The surface this binder covered was a short helix on peptidyl-tRNA hydrolase from Bacillaceae, together with the loop leading into it and the end of the preceding helix. It offered aromatic rings and valines, interspersed with acidic side chains and a glutamine.

Here is the target: MDNEVIQYFVVNSDLKMEPGKVAAQVAHAATISTINMVSANNCQFPDYFDYFVEWYQAGMSKIVLKGTETELYKLKENGFYSIRDRSFSHLPDGALTVVSLPPMPRLIGQRFIGEFSLY

And here is the starting design, a 91-residue minibinder: SYYARRYRRARREFRKGKRDAEKKGLKSLAVHIEFLLLRRLFQRLIAGLRVEIKKETNPKKKKEDKESLKGAKKLLKEVKKILKEVEKARQ

The two are predicted to dock like this:
């Protein structure tokens, strides 16, 4: 449906993570983003909690996409949640592995993730 | 109005929650979480409506928002009542 509420995740394809690692990283991102959404007073995305409740009631549909590291950093500039993993970098925080968006209708999602491919 | 549409969405979500409670029962953790979320949803909607009503100058929109506020307050009371029933059932 065009108005289906979906949570989008974008995985850093430059890290060349194995599928099992990607699954674990996305699961971690989903867990942290959900805890943050129910805990935080985040007003960056209008109606985010309205869509979160709708999404929760509808079955919490998720779509996993991929992008380059540069594209993920650009996407992150919107203030979306993200996770890092120290196993991929000598940096103290590690490499950026996943950016997670709050649940949103497909049509709104296109503004942010329309250029990204399915994982 | 924007807030009237949000109220109607919240009302549909409340009705969904009631159906879920009937289907899954009051001891369901999923029902408990759902109604905690619905309580927060209506609290946020009521807060936003109070602010919007103060600044709205269009009489038709202001009347619509006041009706939405009245409805949202009523549904918040129902959500709180159901939450008490859920919490009692889960003891």
């Amino acid at each position: 449906m065009d108005n289906e509420v979906i949570q989008y995740f974008v995985v850093n394809s430059d890290l060349k993570m194995e599928p099992g690692k990607v699954a674990a990283q996305v699961a971690h991102a989903a867990t942290i983003s959900t805890i943050n959404m129910v805990s935080a007073n985040n007003c960056q995305f209008p109606d985010y909690f309205d869509y979160f409740v709708e999404w929760y009631q509808a079955g919490m549909s998720k779509i996993v996409l991929k992008g380059t590291e540069t594209e993920l950093y650009k996407l992150k500039e919107n203030g979306f949640y993200s996770i890092r993993d120290r196993s991929f970098s000598h940096l103290p925080d590690g490499a950026l592995t996943v950016v997670s968006l709050p649940p949103m209708p497909r049509l709104i999602g296109q503004r942010f993730i329309g250029e990204f491919s399915l994982y | 109005s924007y807030y009237a549409r949000r109220y109607r969405r919240a009302r549909r979500e409340f009705r969904k929650g009631k159906r879920d409670a009937e289907k899954k029962g009051l001891k369901s953790l999923a029902v408990h979480i759902e109604f905690l979320l619905l309580r927060r949803l209506f609290q946020r909607l009521i807060a936003g409506l109070r602010v919007e009503i103060k600044k709205e100058t269009n009489p038709k929109k202001k009347k619509e928002d006041k009706e939405s506020l009245k409805g949202a307050k009523k549904l918040l009371k129902e959500v709180k009542k159901i939450l008490k029933e859920v919490e009692k059932a889960r003891q």

The binder's first helix faced the target's polar residues Asp47, Asp50, Glu54 and Gln57, while its second lay across Phe49, Phe52, Val53 and Tyr56. All the structures and binding outcomes I will describe were computed, and none was measured.

## Mutant 1: Arg40→Phe

Arg40→Phe left us with a weaker predicted binder. On the second helix, the arginine had rested against the target's Phe49 and hydrogen-bonded to the backbone of Val38 and Ala40. A phenylalanine side chain cannot make those bonds, which may explain the loss, though the mutant could not be placed reliably.

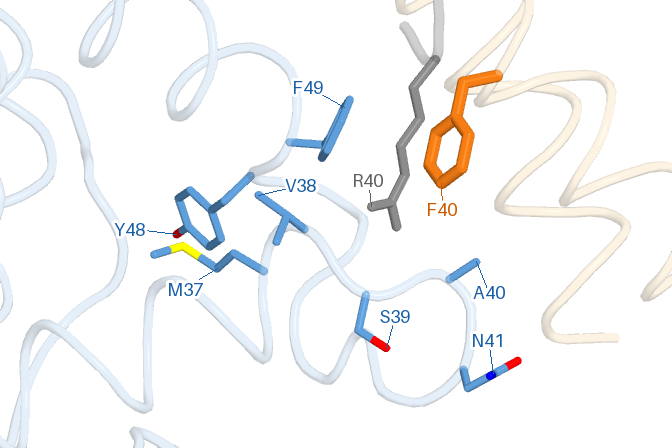
Arg40→Phe, with the old side chain gray, the new one orange, and target residues including Val38, Ala40 and Phe49 blue. Dashes in these pictures mark polar contacts in a single prediction; some don't hold up in repeat predictions, and the text doesn't count them.

## Mutant 2: Arg40→Leu

For Arg40→Leu, the prediction was weakened binding relative to the starting design. Again there was no trustworthy model of the complex. With both an aromatic and an aliphatic replacement faring poorly, I would infer that hydrophobic contact with the target's Phe49 was not enough here.

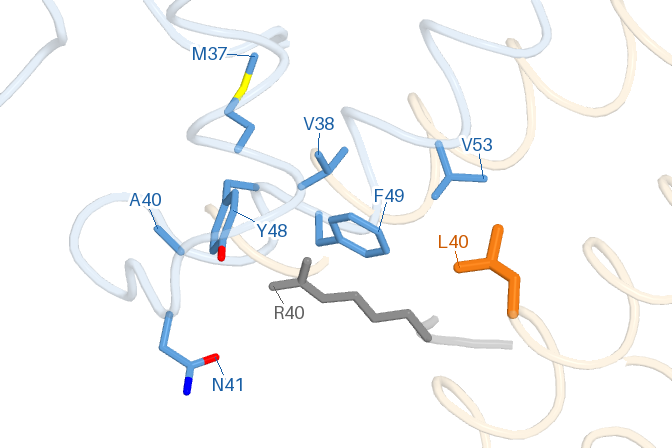
Arg40→Leu, laid onto the earlier design's pose, with target Val38, Ala40 and Phe49.

## Mutant 3: Tyr2→Phe

With Tyr2→Phe, the binder was expected to bind about as before. The tyrosine, at the beginning of the first helix, had touched and hydrogen-bonded to the target's Asp47; phenylalanine made no lasting contact. That interaction apparently mattered little, and the starting design stayed in place.

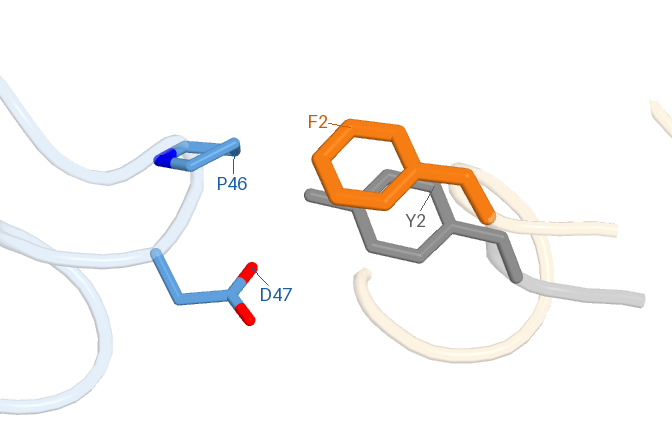
Tyr2→Phe beside target Pro46 and Asp47.

## Mutant 4: Leu41→Ile

Leu41→Ile appeared detrimental to predicted binding. This second-helix leucine had sat against the target's Phe49, Asp50 and Val53. Isoleucine is the same size but branches nearer the backbone, so shape probably mattered, although the mutant's placement was too uncertain to show how.

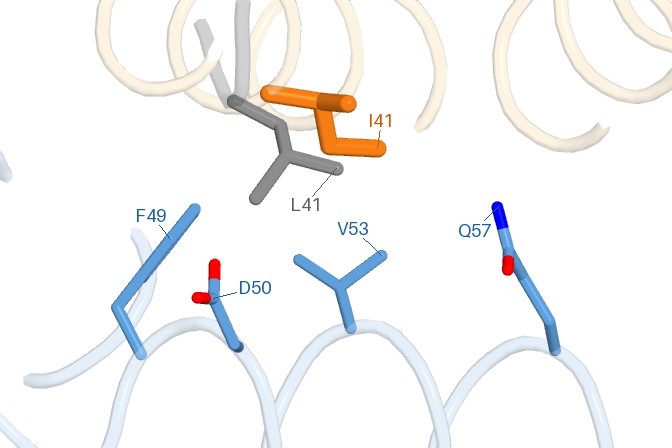
Leu41→Ile with target Phe49, Asp50 and Val53.

## Mutant 5: Ala21→Leu

Ala21→Leu deserves a look, because it impaired modelled binding. The alanine, on the first helix, had no consistent contact with the target, and the mutant gave no dependable complex, so contacts did not explain this result. Perhaps the larger side chain disturbed the binder's own packing.

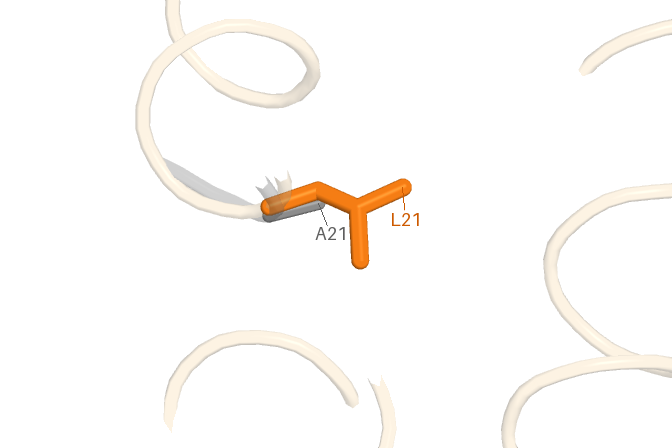
Ala21→Leu, laid onto the earlier design's pose, with no target residue near enough to draw.

## Mutant 6: Leu37→Val

Following Leu37→Val, the binder was predicted to hold the target less tightly. Leucine had reached from the second helix to the target's aromatic cluster of Phe49, Phe52 and Tyr56. No reliable arrangement emerged for valine, which plausibly fell short of those rings. The starting design remained the best design so far.

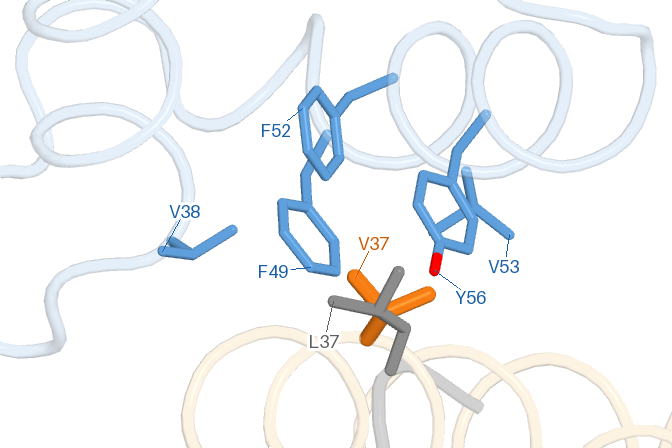
Leu37→Val facing target Phe49, Phe52 and Tyr56.

## Mutant 7: Lys16→Arg and Ala30→His

Lys16→Arg and Ala30→His together produced a stronger predicted binder. On the first helix, arginine kept lysine's contact with the target's Gln57 and added a hydrogen bond to its backbone. On the second, alanine had only grazed the target's Tyr56, whereas histidine lay against it and formed hydrogen bonds, including one involving backbone.

Elsewhere, the binder's Glu34 gained contact with Tyr56, and its Arg44 bonded to the backbone of the target's Ala40. Neither substitution was tested alone, so I cannot divide the credit. Both were carried forward.

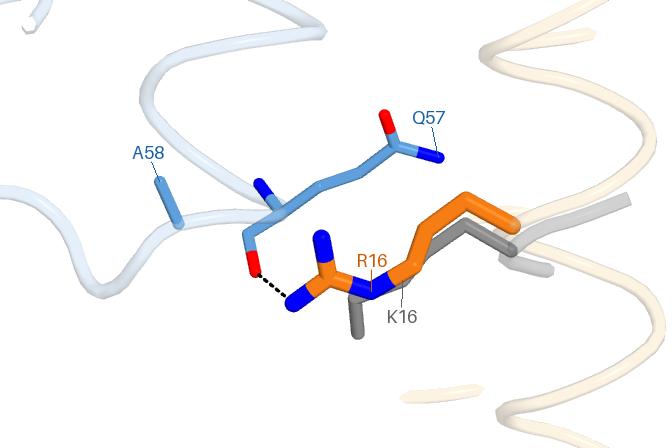
Lys16→Arg beside target Gln57 and Ala58.

## Mutant 8: Glu34→Arg and Leu37→Val

For Glu34→Arg with Leu37→Val, computed binding was greatly weakened relative to the best design so far. The second-helix glutamate had touched the target's Tyr56 and hydrogen-bonded to Gln57, while the leucine had met the aromatic cluster. The new contacts could not be established. Valine had already been unfavorable alone; the charge reversal may have added harm, but it was never isolated.

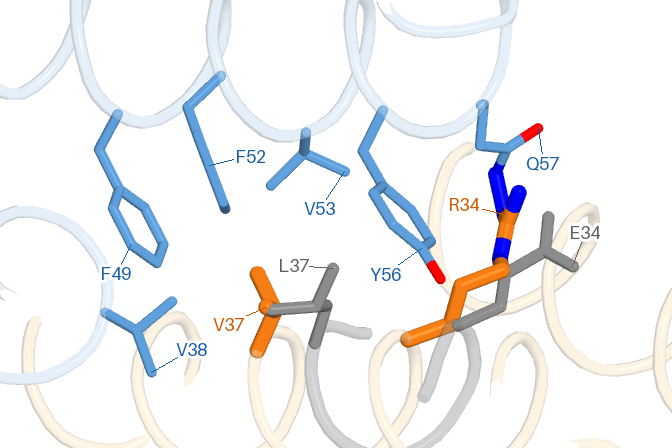
Glu34→Arg and Leu37→Val with target Phe49, Phe52, Tyr56 and Gln57.

## Mutant 9: Glu13→Tyr

With Glu13→Tyr, the binder was predicted to bind far more readily. The first-helix glutamate had held its negative charge close to the target's Glu54. Tyrosine instead hydrogen-bonded to Glu54 and to the backbone of Asp50, lay along Asp50, Val53 and Glu54, and preserved a backbone hydrogen bond with Gln57. Relief of charge repulsion was a likely contributor, and this became the best design so far.

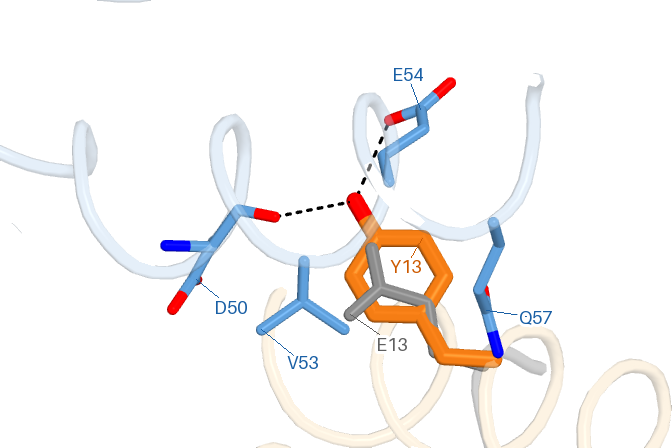
Glu13→Tyr with target Asp50, Val53, Glu54 and Gln57.

## Mutant 10: Tyr13→Leu

Tyr13→Leu appeared beneficial to predicted binding. Leucine gave up tyrosine's hydrogen bonds to the target's Asp50 and Glu54, but nestled against both residues, Val53 and Gln57, keeping the backbone bond to Gln57. The binder's Leu38 also reached Val53.

So those tyrosine bonds were dispensable. What the two replacements shared, and probably what counted, was an uncharged side chain that packed well. Leucine was carried forward.

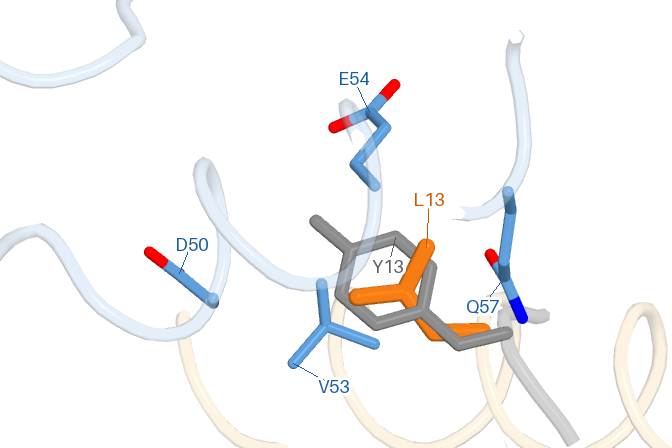
Tyr13→Leu against target Asp50, Val53, Glu54 and Gln57.

## Mutant 11: Glu34→Leu and Arg40→Glu

Glu34→Leu with Arg40→Glu deserves a look, because the pair hardly moved modelled binding. Leu34 still touched the target's Tyr56 and Gln57, and Glu40 still touched Phe49, but the hydrogen bonds to Gln57 and Val38 disappeared.

Among other shifts, the binder's Arg44 bonded to the target's Tyr48 and its Leu37 reached Val53, while its His30 lost the backbone bond with Tyr56. Gains and losses may have cancelled. Neither substitution was kept.

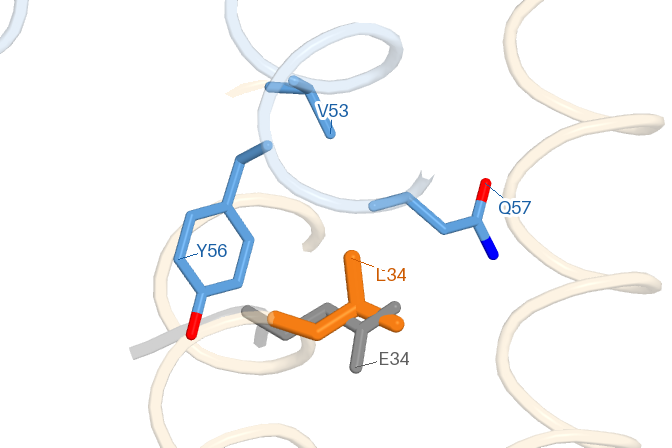
Glu34→Leu with target Val53, Tyr56 and Gln57.

## Mutant 12: Leu41→Phe

Following Leu41→Phe, the binder was expected to bind less tightly. The ring retained contact with the target's Asp50 and Val53 but missed Phe49. Although the binder's Leu37 gained Val53, its Leu38 lost that contact, and its Arg9 and Leu13 stopped packing against Asp50. Together with the isoleucine result, this suggested a space suited to leucine's shape.

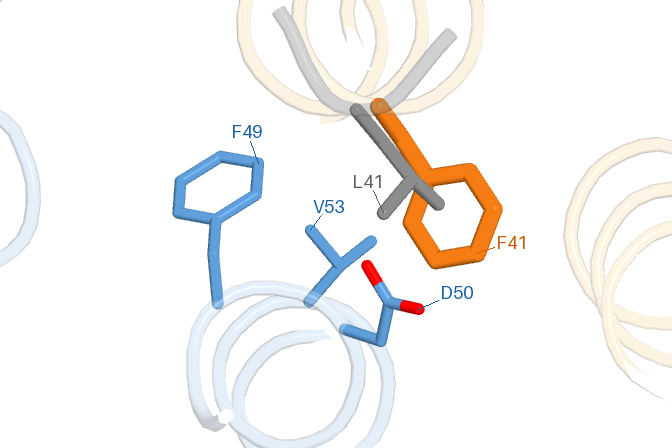
Leu41→Phe with target Phe49, Asp50 and Val53.

## Mutant 13: Arg40→Lys

Arg40→Lys left us with about an equally good predicted binder. Like arginine, lysine leaned on the target's Phe49 and hydrogen-bonded to the backbone of Val38. A long chain ending in a hydrogen-bond donor seemed to do the same job, and arginine stayed.

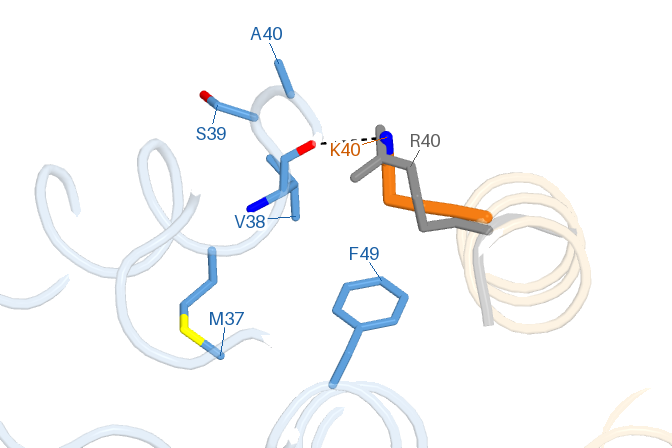
Arg40→Lys near target Val38, Ala40 and Phe49.

## Mutant 14: Leu37→Ile

Leu37→Ile appeared detrimental to computed binding. Isoleucine held on to the target's Phe52 and Tyr56 but traded Phe49 for Val53. Recall that valine also branches next to the backbone; leucine, branching farther out, probably spanned the aromatic cluster better than either.

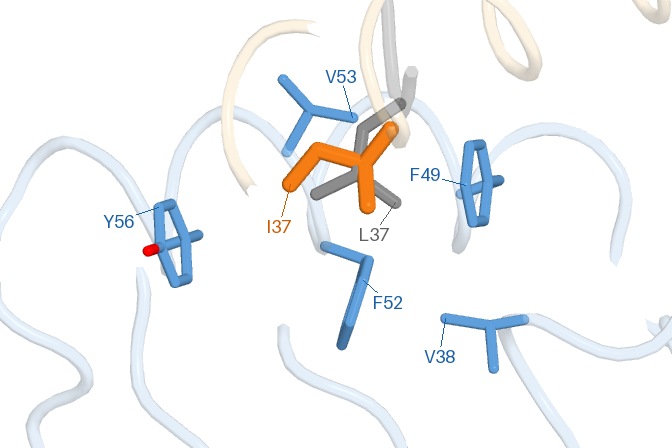
Leu37→Ile with target Phe49, Phe52, Val53 and Tyr56.

## Mutant 15: Gly17→Tyr

With Gly17→Tyr, the binder was predicted to bind far less readily. This first-helix glycine had merely brushed the target's Gln57, and the mutant could not be positioned with confidence. My reading is that a bulky ring had no room there, although no clash was demonstrated.

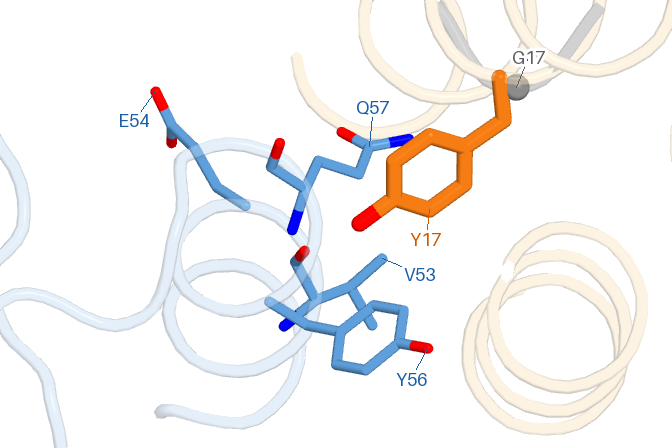
Gly17→Tyr, laid onto the earlier design's pose, with target Val53, Glu54, Tyr56 and Gln57.

## Mutant 16: Glu34→Tyr

Glu34→Tyr lowered predicted binding relative to the best design so far. Tyrosine kept contact with the target's Tyr56 and Gln57 and added Val53, but lost the hydrogen bond to Gln57. The binder's Leu13 and His30 also lost their backbone bonds to the target. Gains elsewhere, including a bond from the binder's Asp20 to Gln57, apparently did not compensate.

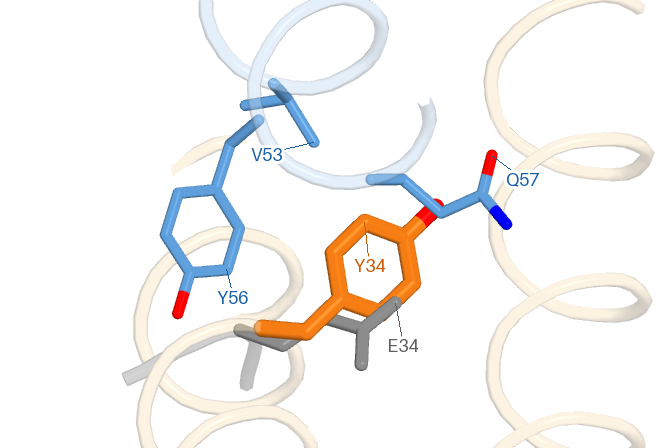
Glu34→Tyr with target Val53, Tyr56 and Gln57.

## What the predictions favored

The best design overall was mutant 10, carrying Glu13→Leu, Lys16→Arg and Ala30→His relative to the start, which it far surpassed in predicted binding. Its interface was modelled with confidence.

Here is its sequence: SYYARRYRRARRLFRRGKRDAEKKGLKSLHVHIEFLLLRRLFQRLIAGLRVEIKKETNPKKKKEDKESLKGAKKLLKEVKKILKEVEKARQ

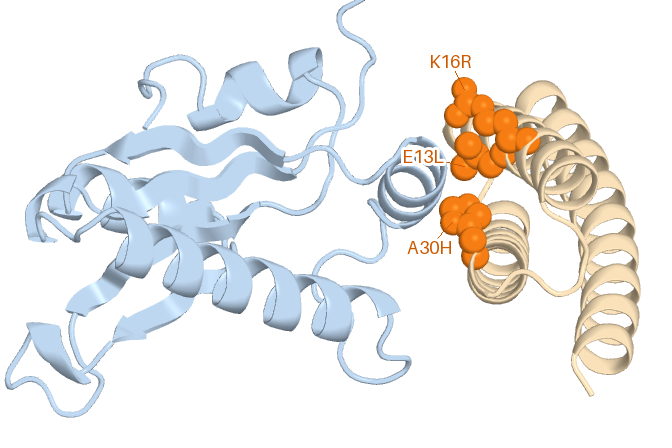
The whole final complex, with the target pale blue, the binder pale orange, and side chains that differ from the start as orange spheres.

So what did this target want? At the center, the predictions favored binder leucines at 37 and 41, covering the target's aromatic cluster and Val53, supported by Ile33 and Leu38. At binder position 13 they favored an uncharged side chain, with leucine the best tried.

Polar residues surrounded that center. In the final model, the binder's Arg6 and Arg9 formed salt bridges with the target's Asp50, and its Arg16 with Glu54. The binder's His30 bonded to Tyr56 and its Glu34 to Gln57, though Arg16 and His30 were favored only as a pair. Binder position 40 suited a long polar residue: arginine or lysine, with glutamate tolerated alongside Leu34.

The predictions argued against a negative charge at binder position 13, reshaping the leucines at 37 and 41, purely hydrophobic residues at 40, tyrosine at 34, and added bulk at 17 or 21.